Biochemist: The target is a YDG domain-containing protein from Polynucleobacter paneuropaeus, possibly just one domain, and the binder is an antibody Fv.

Target: TLTVTGSTAVDKVYDGSLTVTISGGSLVGVVGTDDVSLNQAGNFSQTNVGLNLVVTAANTLSGAAAGNYTITQPTDLTASITPK

Starting antibody: VH: EVKLHQSGAELVNPGASVKISCKAPGYTSSSYVIEWVKQRPGHGLEWIGEIRLYNLETNYNEKFKDKATFTADTSSNTAYMQLSSLTSDDSAVYYCAKGPRKYWGQGTTVTVSS VL: DIELTQSPSSMYASLGERVTITCKASQDIDDNVNWFQQKPGKSPKTLIYHTDTLLDGVPSRFSGSGSGQDYSLIISSLEFEDMGIYYCLQFLELPLTFGGGTKLELK

Here is the predicted structure of the unmutated complex.
């Protein structure tokens, strides 16, 4: 099982969607030089304005070795939605 | 359950400064926000401000802008709050809290001698 | 700043009683409210986030409700361990602000 460290959820201005940008994450626990890459994704639980909201990570794995791993999603991710 | 560890109680003279630490467990944690909160006897909770640990972005309550300064050491997962020019009004319990779920530290009592 | 007014400021209640604590905001906060419990001598503990989402490990007798400016924390059947002070917090805009607290005492 891989974990992810260093993830940052990015604040956004209200746009009516649940989508949040997650960046900066790194996989921990990759065996040797296995070809496995982190695809970062996540969502807010609301579309409306609020500060330091819960962000639910939905990262996925890609690459030739990705089928050999599972991923534990990072927790405690937070970001704000500010007024347009 | 995530537990934050704060530095110990401080007894200090008026006019001095104090620096309170708040350490989160683990080295694989995601980027998060540390909130700082003041609680005086007979008063409720006051939000002092916050620091986002990995990018060091800060927001201060205007009431505390000239009183508190936030820093962090991302390699040790530790946030700091420095309180300056201490007066008796600064005597309080200070808490840190992590993330959107607000996991709280145990509190740090600061007592400013009279 | 958004002002949160909690009612009552203190109350006495019996074991098994249904308790309702309210938090009224000075403006619509669009469900951006959390609830905390502080037992005597302890740090605060988050019970509910975003109006009605119960955190893991919080007893199911706790619930939250509300909308707009008016929010409530409900304890369906009071237990001895529920004594303490309850706070609401808004997270719609900076500065984040807490309600003044509701002290809950048994008997």
């Amino acid at each position: 099982t891989l974990t992810v460290t260093g993830s940052t959820a990015v604040d956004k201005v209200y746009d009516g969607s649940l989508t949040v940008t997650i960046s900066g994450g790194s996989l921990v626990g990759v065996v040797g030089t296995d070809d496995v890459s982190l695809n970062q994704a996540g969502n807010f639980s609301q579309t409306n304005v609020g500060l330091n909201l819960v962000v639910t990570a939905a990262n996925t794995l890609s690459g030739a070795a990705a089928g050999n791993y599972t991923i534990t999603q990072p927790t405690d991710l937070t970001a704000s939605i500010t007024p347009k | 359950e995530v537990k934050l560890h704060q530095s110990g109680a401080e007894l200090v003279n008026p006019g001095a400064s104090v620096k309170i630490s708040c350490k989160a467990p683990g080295y694989t944690s995601s980027s998060y926000v540390i909130e700082w909160v003041k609680q005086r006897p007979g008063h409720g909770l006051e939000w002092i401000g916050e620091i986002r640990l990995y990018n060091l972005e800060t927001n201060y309550n205007e009431k505390f802008k000239d009183k508190a300064t936030f820093t962090a050491d991302t390699s040790s997962n530790t946030a700091y709050m420095q309180l300056s020019s201490l007066t008796s009004d600064d005597s309080a319990v200070y808490y840190c809290a992590k993330g959107p779920r607000k996991y709280w530290g145990q509190g740090t009592t600061v007592t400013v001698s009279s | 700043d958004i002002e949160l007014t909690q009612s009552p400021s203190s109350m006495y209640a019996s074991l098994g009683e249904r308790v309702t604590i309210t938090c009224k905001a000075s403006q619509d906060i669009d469900d951006n409210v959390n609830w905390f419990q502080q037992k005597p001598g302890k740090s605060p503990k988050t019970l509910i986030y975003h109006t009605d989402t119960l955190l893991d490990g919080v007893p199911s007798r706790f619930s939250g409700s509300g909308s707009g400016q008016d929010y409530s924390l409900i304890i369906s059947s009071l237990e001895f361990e529920d004594m303490g002070i309850y706070y609401c917090l808004q997270f719609l805009e900076l500065p984040l602000t807490f309600g003044g607290g509701t002290k809950l005492e048994l008997k």

Where is the site?

Structural biologist: Mostly on loops. The heavy chain meets target S7, T8, D11, N52 and D76 to T78, while the light chain lies along target Q46 to V54. Numbering is sequential along each chain, not by an antibody scheme. All structures and binding changes here are predictions, not measurements.

Biochemist: What comes of heavy-chain Y32→E, P100→N and K102→N with light-chain F91→W?

Structural biologist: This mutant is expected to be a weaker binder than the start, our template. Originally, heavy-chain P100 rests against target V54 and T78, and light-chain F91 against target L53. The mutant cannot be placed reliably, so no single mutation takes the blame.

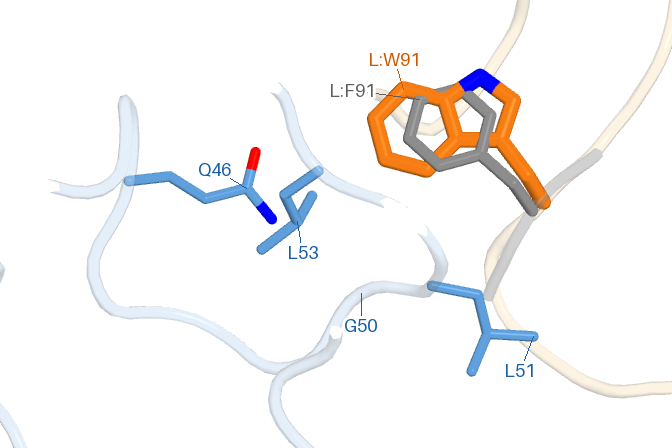
Light-chain F91→W near target Q46, G50, L51 and L53, with the old side chain gray, the new one orange and the target blue. Dashes in these pictures mark polar contacts in a single prediction; the text goes by what most predictions agree on, which may be fewer bonds.

Biochemist: And heavy-chain S30→D with light-chain N32→S?

Structural biologist: Binding is predicted to weaken, and the pose is uncertain. Heavy-chain S30 touches target L77, and light-chain N32 hydrogen-bonds to target Q46 and the V49 backbone. A shorter serine might not reach both.

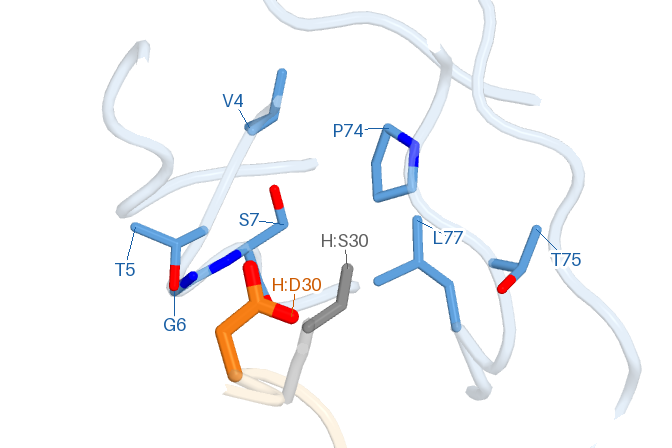
Heavy-chain S30→D near target G6, S7 and L77, with the mutant overlaid on the template's pose.

Biochemist: What about heavy-chain G99→S with light-chain F91→N?

Structural biologist: We expect a much stronger binder, and it becomes the template. The serine, in CDR-H3, reaches target T78, where glycine makes no lasting contact. The asparagine, in CDR-L3, gives up the ring's contact with target L53, but keeps the backbone bond to target L51 and adds a second bond to that backbone. Exposed backbone plausibly suits an amide, though either mutation could drive the gain.

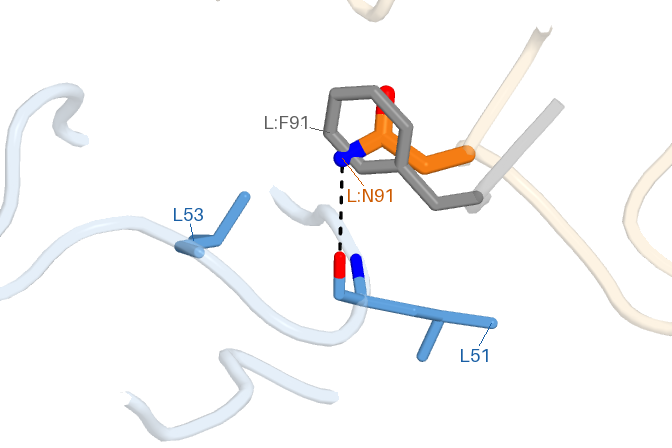
Light-chain F91→N beside target L51 and L53.

Biochemist: Heavy-chain Y32→L and Y54→K?

Structural biologist: Predicted binding is comparable, so the template stays. Leucine loses a faint contact with target T78, and lysine only grazes target T8, where tyrosine makes real contact. New contacts elsewhere, including heavy-chain S99 bonding to target N52, may compensate.

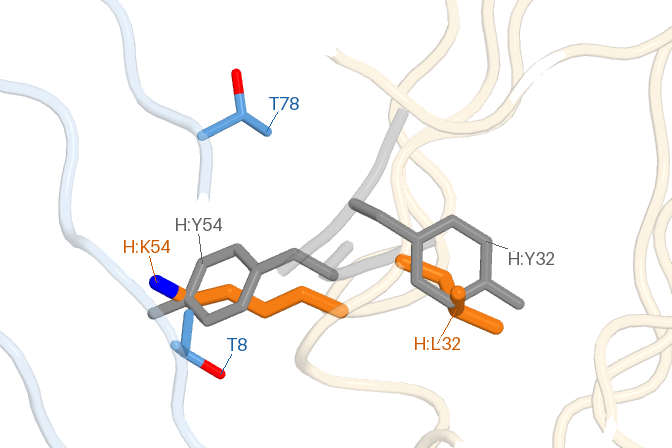
Heavy-chain Y54→K and Y32→L with target T8 and T78.

Biochemist: How does light-chain Y49→R fare?

Structural biologist: It should bind about as well, by prediction, and is not kept. This framework tyrosine lies against target S45 and V54. Arginine retains only V54, perhaps using its hydrocarbon stem, while CDR-H1 gains hydrogen bonds.

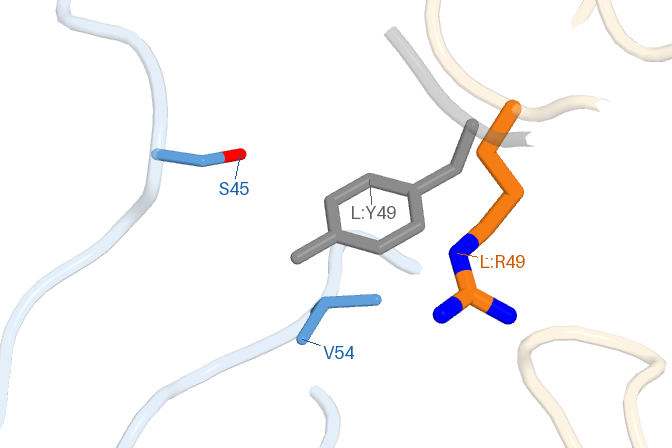
Light-chain Y49→R near target S45 and V54.

Biochemist: Heavy-chain S30→A with light-chain E93→N?

Structural biologist: No real change in binding is expected, and the template stands. Alanine loses the serine's hydrogen bond to target T8 but bonds backbone to backbone with target S7. Either light-chain residue merely brushes target L51.

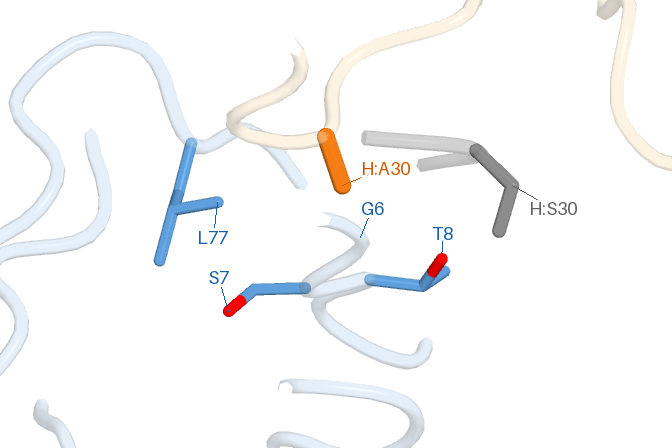
Heavy-chain S30→A near target G6, S7, T8 and L77, with the template overlaid on the mutant's pose.

Biochemist: Take heavy-chain S29→I and S99→R with light-chain D30→P and E93→D.

Structural biologist: That is expected to be a far weaker binder, with no dependable pose. In the template, heavy-chain S29 bonds to the target S7 backbone, heavy-chain S99 touches target T78, and light-chain D30 bonds to target N48. Isoleucine and proline side chains cannot hydrogen-bond, but the cause is unresolved.

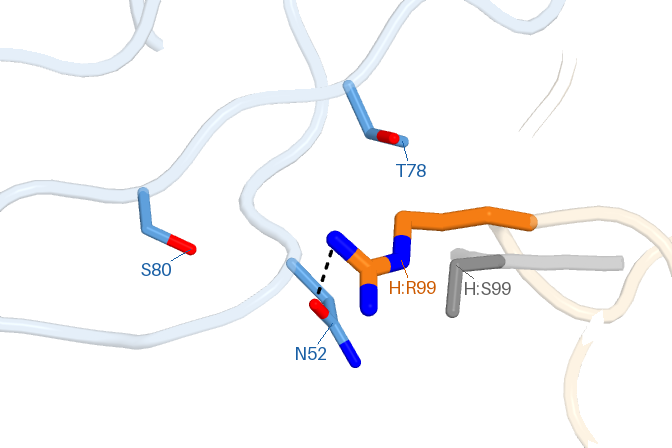
Heavy-chain S99→R near target N52, T78 and S80.

Biochemist: What does heavy-chain E35→K do?

Structural biologist: It makes for a weaker predicted binder. Glutamate sits just within reach of target N52, and lysine loses that contact. Heavy-chain V33 now touches N52, but heavy-chain E57 comes close to target D11, acid against acid, which may be costly.

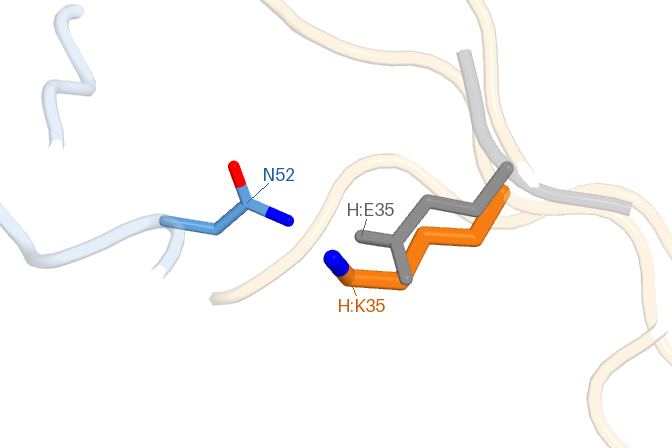
Heavy-chain E35→K near target N52.

Biochemist: And light-chain E93→P?

Structural biologist: Expected binding drops sharply, and the pose is unreliable. The glutamate's slight contact with target L51 cannot explain this. Since asparagine is tolerated here, proline probably distorts the CDR-L3 backbone, which bonds to that same leucine.

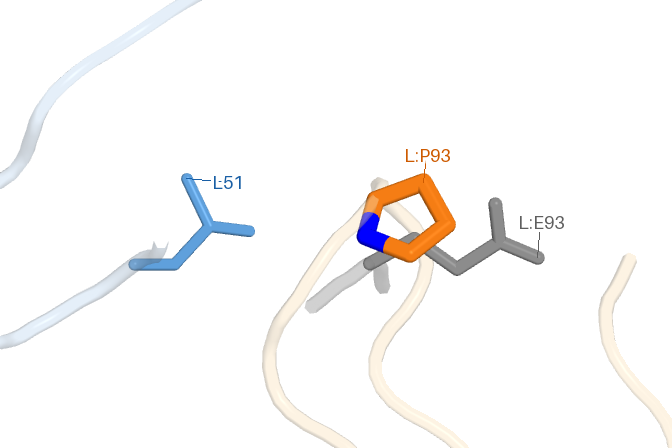
Light-chain E93→P near target L51.

Biochemist: Light-chain D30→L?

Structural biologist: This one is expected to be a stronger binder and takes over as template. Aspartate touches and hydrogen-bonds to target N48. Leucine still lies against N48 and bonds through its own backbone. It may preserve the fit without the cost of stripping water from a charge.

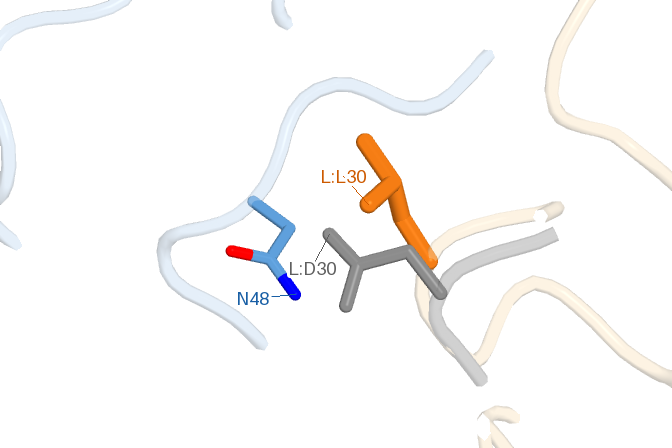
Light-chain D30→L beside target N48.

Biochemist: What about heavy-chain S29→Y, S30→N and S31→R with light-chain L30→F?

Structural biologist: The prediction is a weaker binder. The heavy-chain arginine keeps contact with target T8, but the tyrosine and asparagine lose most of the serines' faint contacts. The light-chain phenylalanine only skims target N48 and lacks the backbone bond, one possible cause.

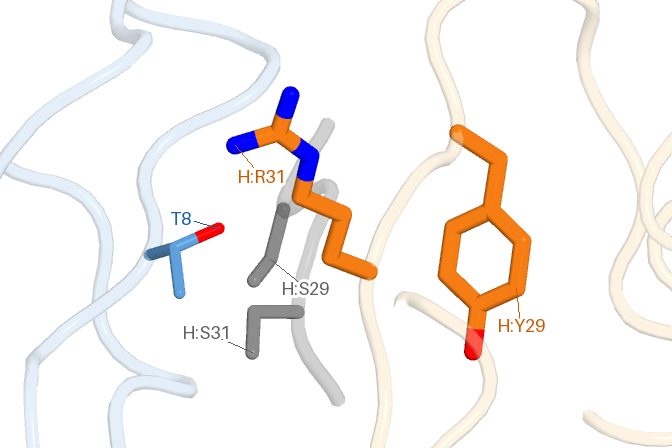
Heavy-chain S29→Y and S31→R near target T8, with the template overlaid on the mutant's pose.

Biochemist: Light-chain L30→I and L92→I?

Structural biologist: Together they are expected to weaken binding. The isoleucines still touch target N48 and V49 respectively, but the backbone bond to N48 disappears. Branching next to the backbone may be awkward at light-chain 30, though the pair is not separated.

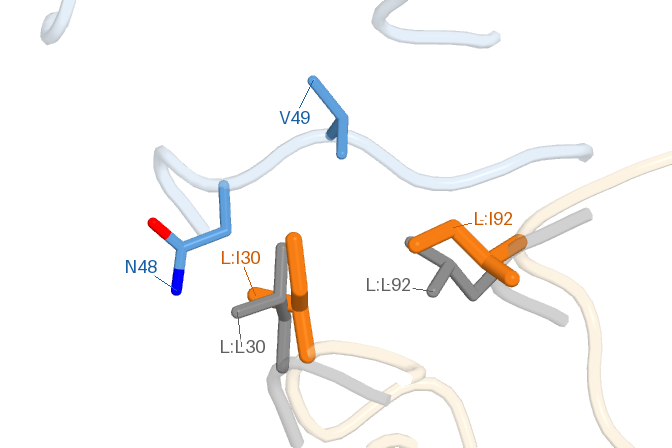
Light-chain L92→I and L30→I beside target N48 and V49.

Biochemist: Heavy-chain P100→R?

Structural biologist: A much weaker binder is predicted. Arginine keeps proline's contact with target V54 and adds target L53, so lost contacts are not the explanation. It may bring charge into a nonpolar spot, or CDR-H3 may need proline's rigidity.

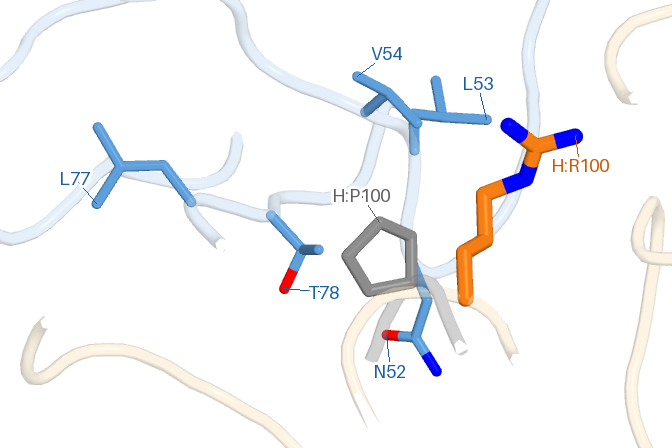
Heavy-chain P100→R near target N52, L53, V54, L77 and T78.

Biochemist: And heavy-chain T28→I with S99→R?

Structural biologist: The mutant is expected to bind far more weakly. Isoleucine loses faint contacts with target V4 and T5. Arginine reproduces the serine's contacts with target N52 and T78, but heavy-chain R52 loses its salt bridge to target D11. Both mutants with this arginine fare badly, suggesting crowding, though neither isolates it.

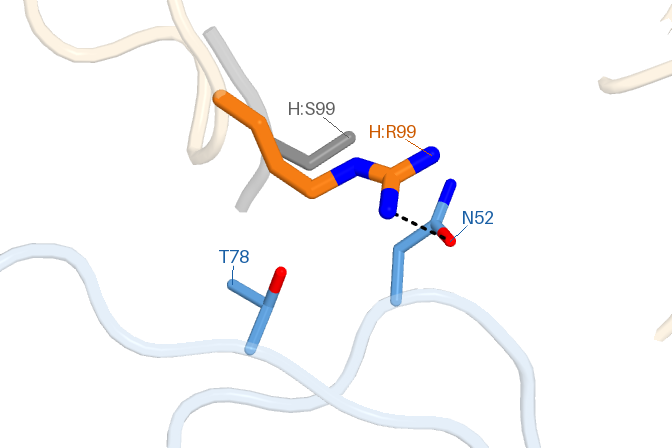
Heavy-chain S99→R beside target N52 and T78.

Biochemist: Light-chain L30→Q and N32→W?

Structural biologist: Predicted binding falls steeply, with no trustworthy pose. The leucine's fit against target N48 is at stake, as are the asparagine's bonds to target Q46 and V49. A bulky tryptophan probably cannot reproduce those bonds.

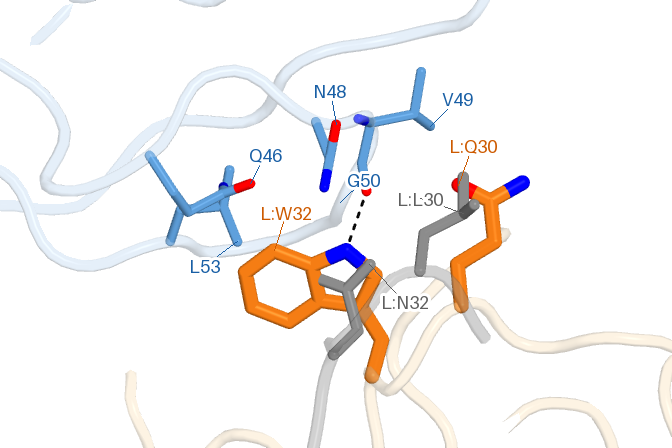
Light-chain N32→W and L30→Q near target Q46, N48 and V49.

Biochemist: Consider heavy-chain Y27→L and S29→G with light-chain Y49→W and L94→F.

Structural biologist: We expect a weaker binder. The new light-chain rings keep contact with target V54 and L51. The heavy-chain leucine now grazes target D76, while the glycine loses touch. Heavy-chain K98 trades its salt bridge with D76 for a bond to that residue's backbone, which may explain the decline.

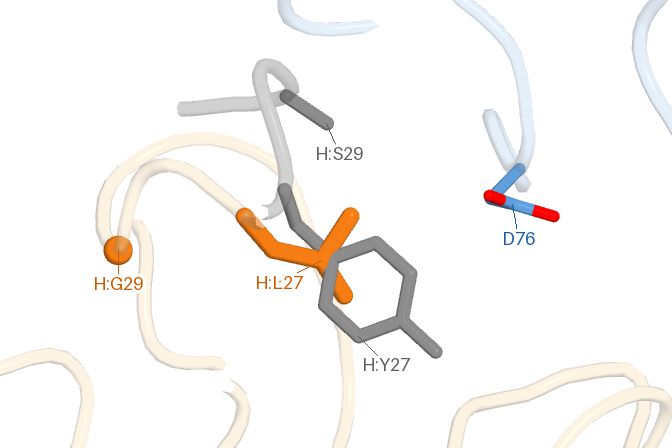
Heavy-chain S29→G and Y27→L near target D76, with the template overlaid on the mutant's pose.

Biochemist: Heavy-chain T28→D and K102→I with light-chain L92→V and L94→Y?

Structural biologist: A stronger binder is expected, and it becomes the template. Aspartate hydrogen-bonds to the target G6 backbone, where threonine only brushes target V4 and T5. Heavy-chain 102 stays out of contact, while the light-chain valine and tyrosine still cover target V49 and L51. Heavy-chain E35 also gains a bond to target N52. The added bonds may help, but the credit cannot be divided.

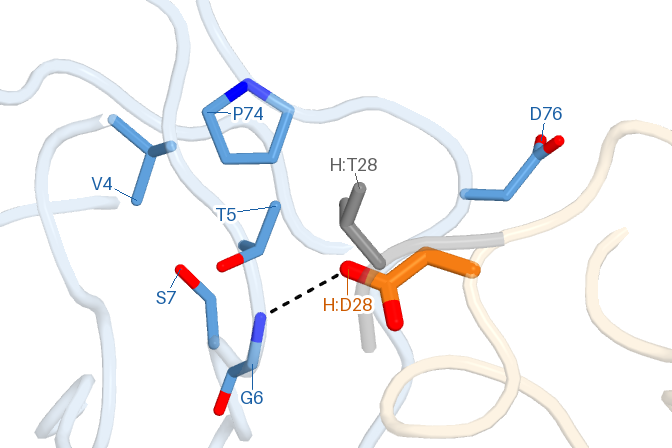
Heavy-chain T28→D near target V4, T5, G6 and S7.

Biochemist: And heavy-chain L53→M?

Structural biologist: Expected binding is essentially unchanged, so the template stays. Neither side chain makes lasting contact with the target from this CDR-H2 position.

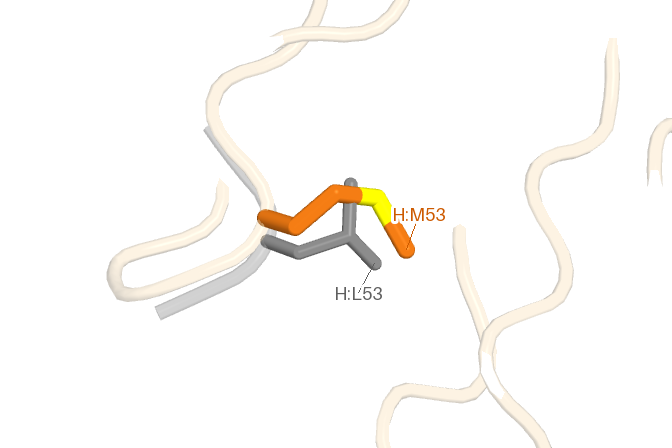
Heavy-chain L53→M, with no target residue close enough to draw.

Biochemist: Which design is best overall?

Structural biologist: The current template, with heavy-chain T28→D, G99→S and K102→I and light-chain D30→L, F91→N, L92→V and L94→Y. It is expected to be a much stronger binder than the start, with a confidently modelled interface.

Final antibody: VH: EVKLHQSGAELVNPGASVKISCKAPGYDSSSYVIEWVKQRPGHGLEWIGEIRLYNLETNYNEKFKDKATFTADTSSNTAYMQLSSLTSDDSAVYYCAKSPRIYWGQGTTVTVSS VL: DIELTQSPSSMYASLGERVTITCKASQDILDNVNWFQQKPGKSPKTLIYHTDTLLDGVPSRFSGSGSGQDYSLIISSLEFEDMGIYYCLQNVEYPLTFGGGTKLELK

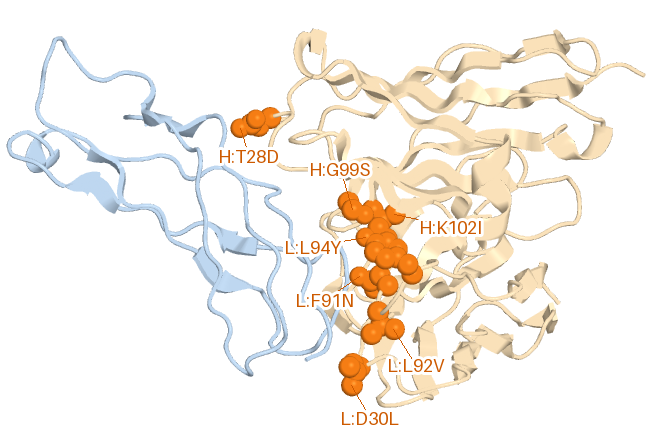
The final complex, with the target pale blue, the antibody pale orange and mutated side chains as orange spheres.

Biochemist: So what does this target want?

Structural biologist: The predictions favor compact polar side chains that bond to its loops: light-chain N91 at the target L51 backbone, light-chain N32 at target Q46 and V49, and heavy-chain D28 at the target G6 backbone. Heavy-chain E35, E50 and a small S99 surround target N52, while positive heavy-chain R52 and K98 pair with target D11 and D76. Nonpolar contact comes from heavy-chain P100 at target V54, and light-chain L30, V92 and Y94 at target N48, V49 and L51.

The predictions disfavor arginine at heavy-chain 100, lysine at heavy-chain 35 and proline at light-chain 93. Less certainly, since those mutations come in groups, they argue against arginine at heavy-chain 99, replacing light-chain L30 or N32, and disturbing either salt bridge.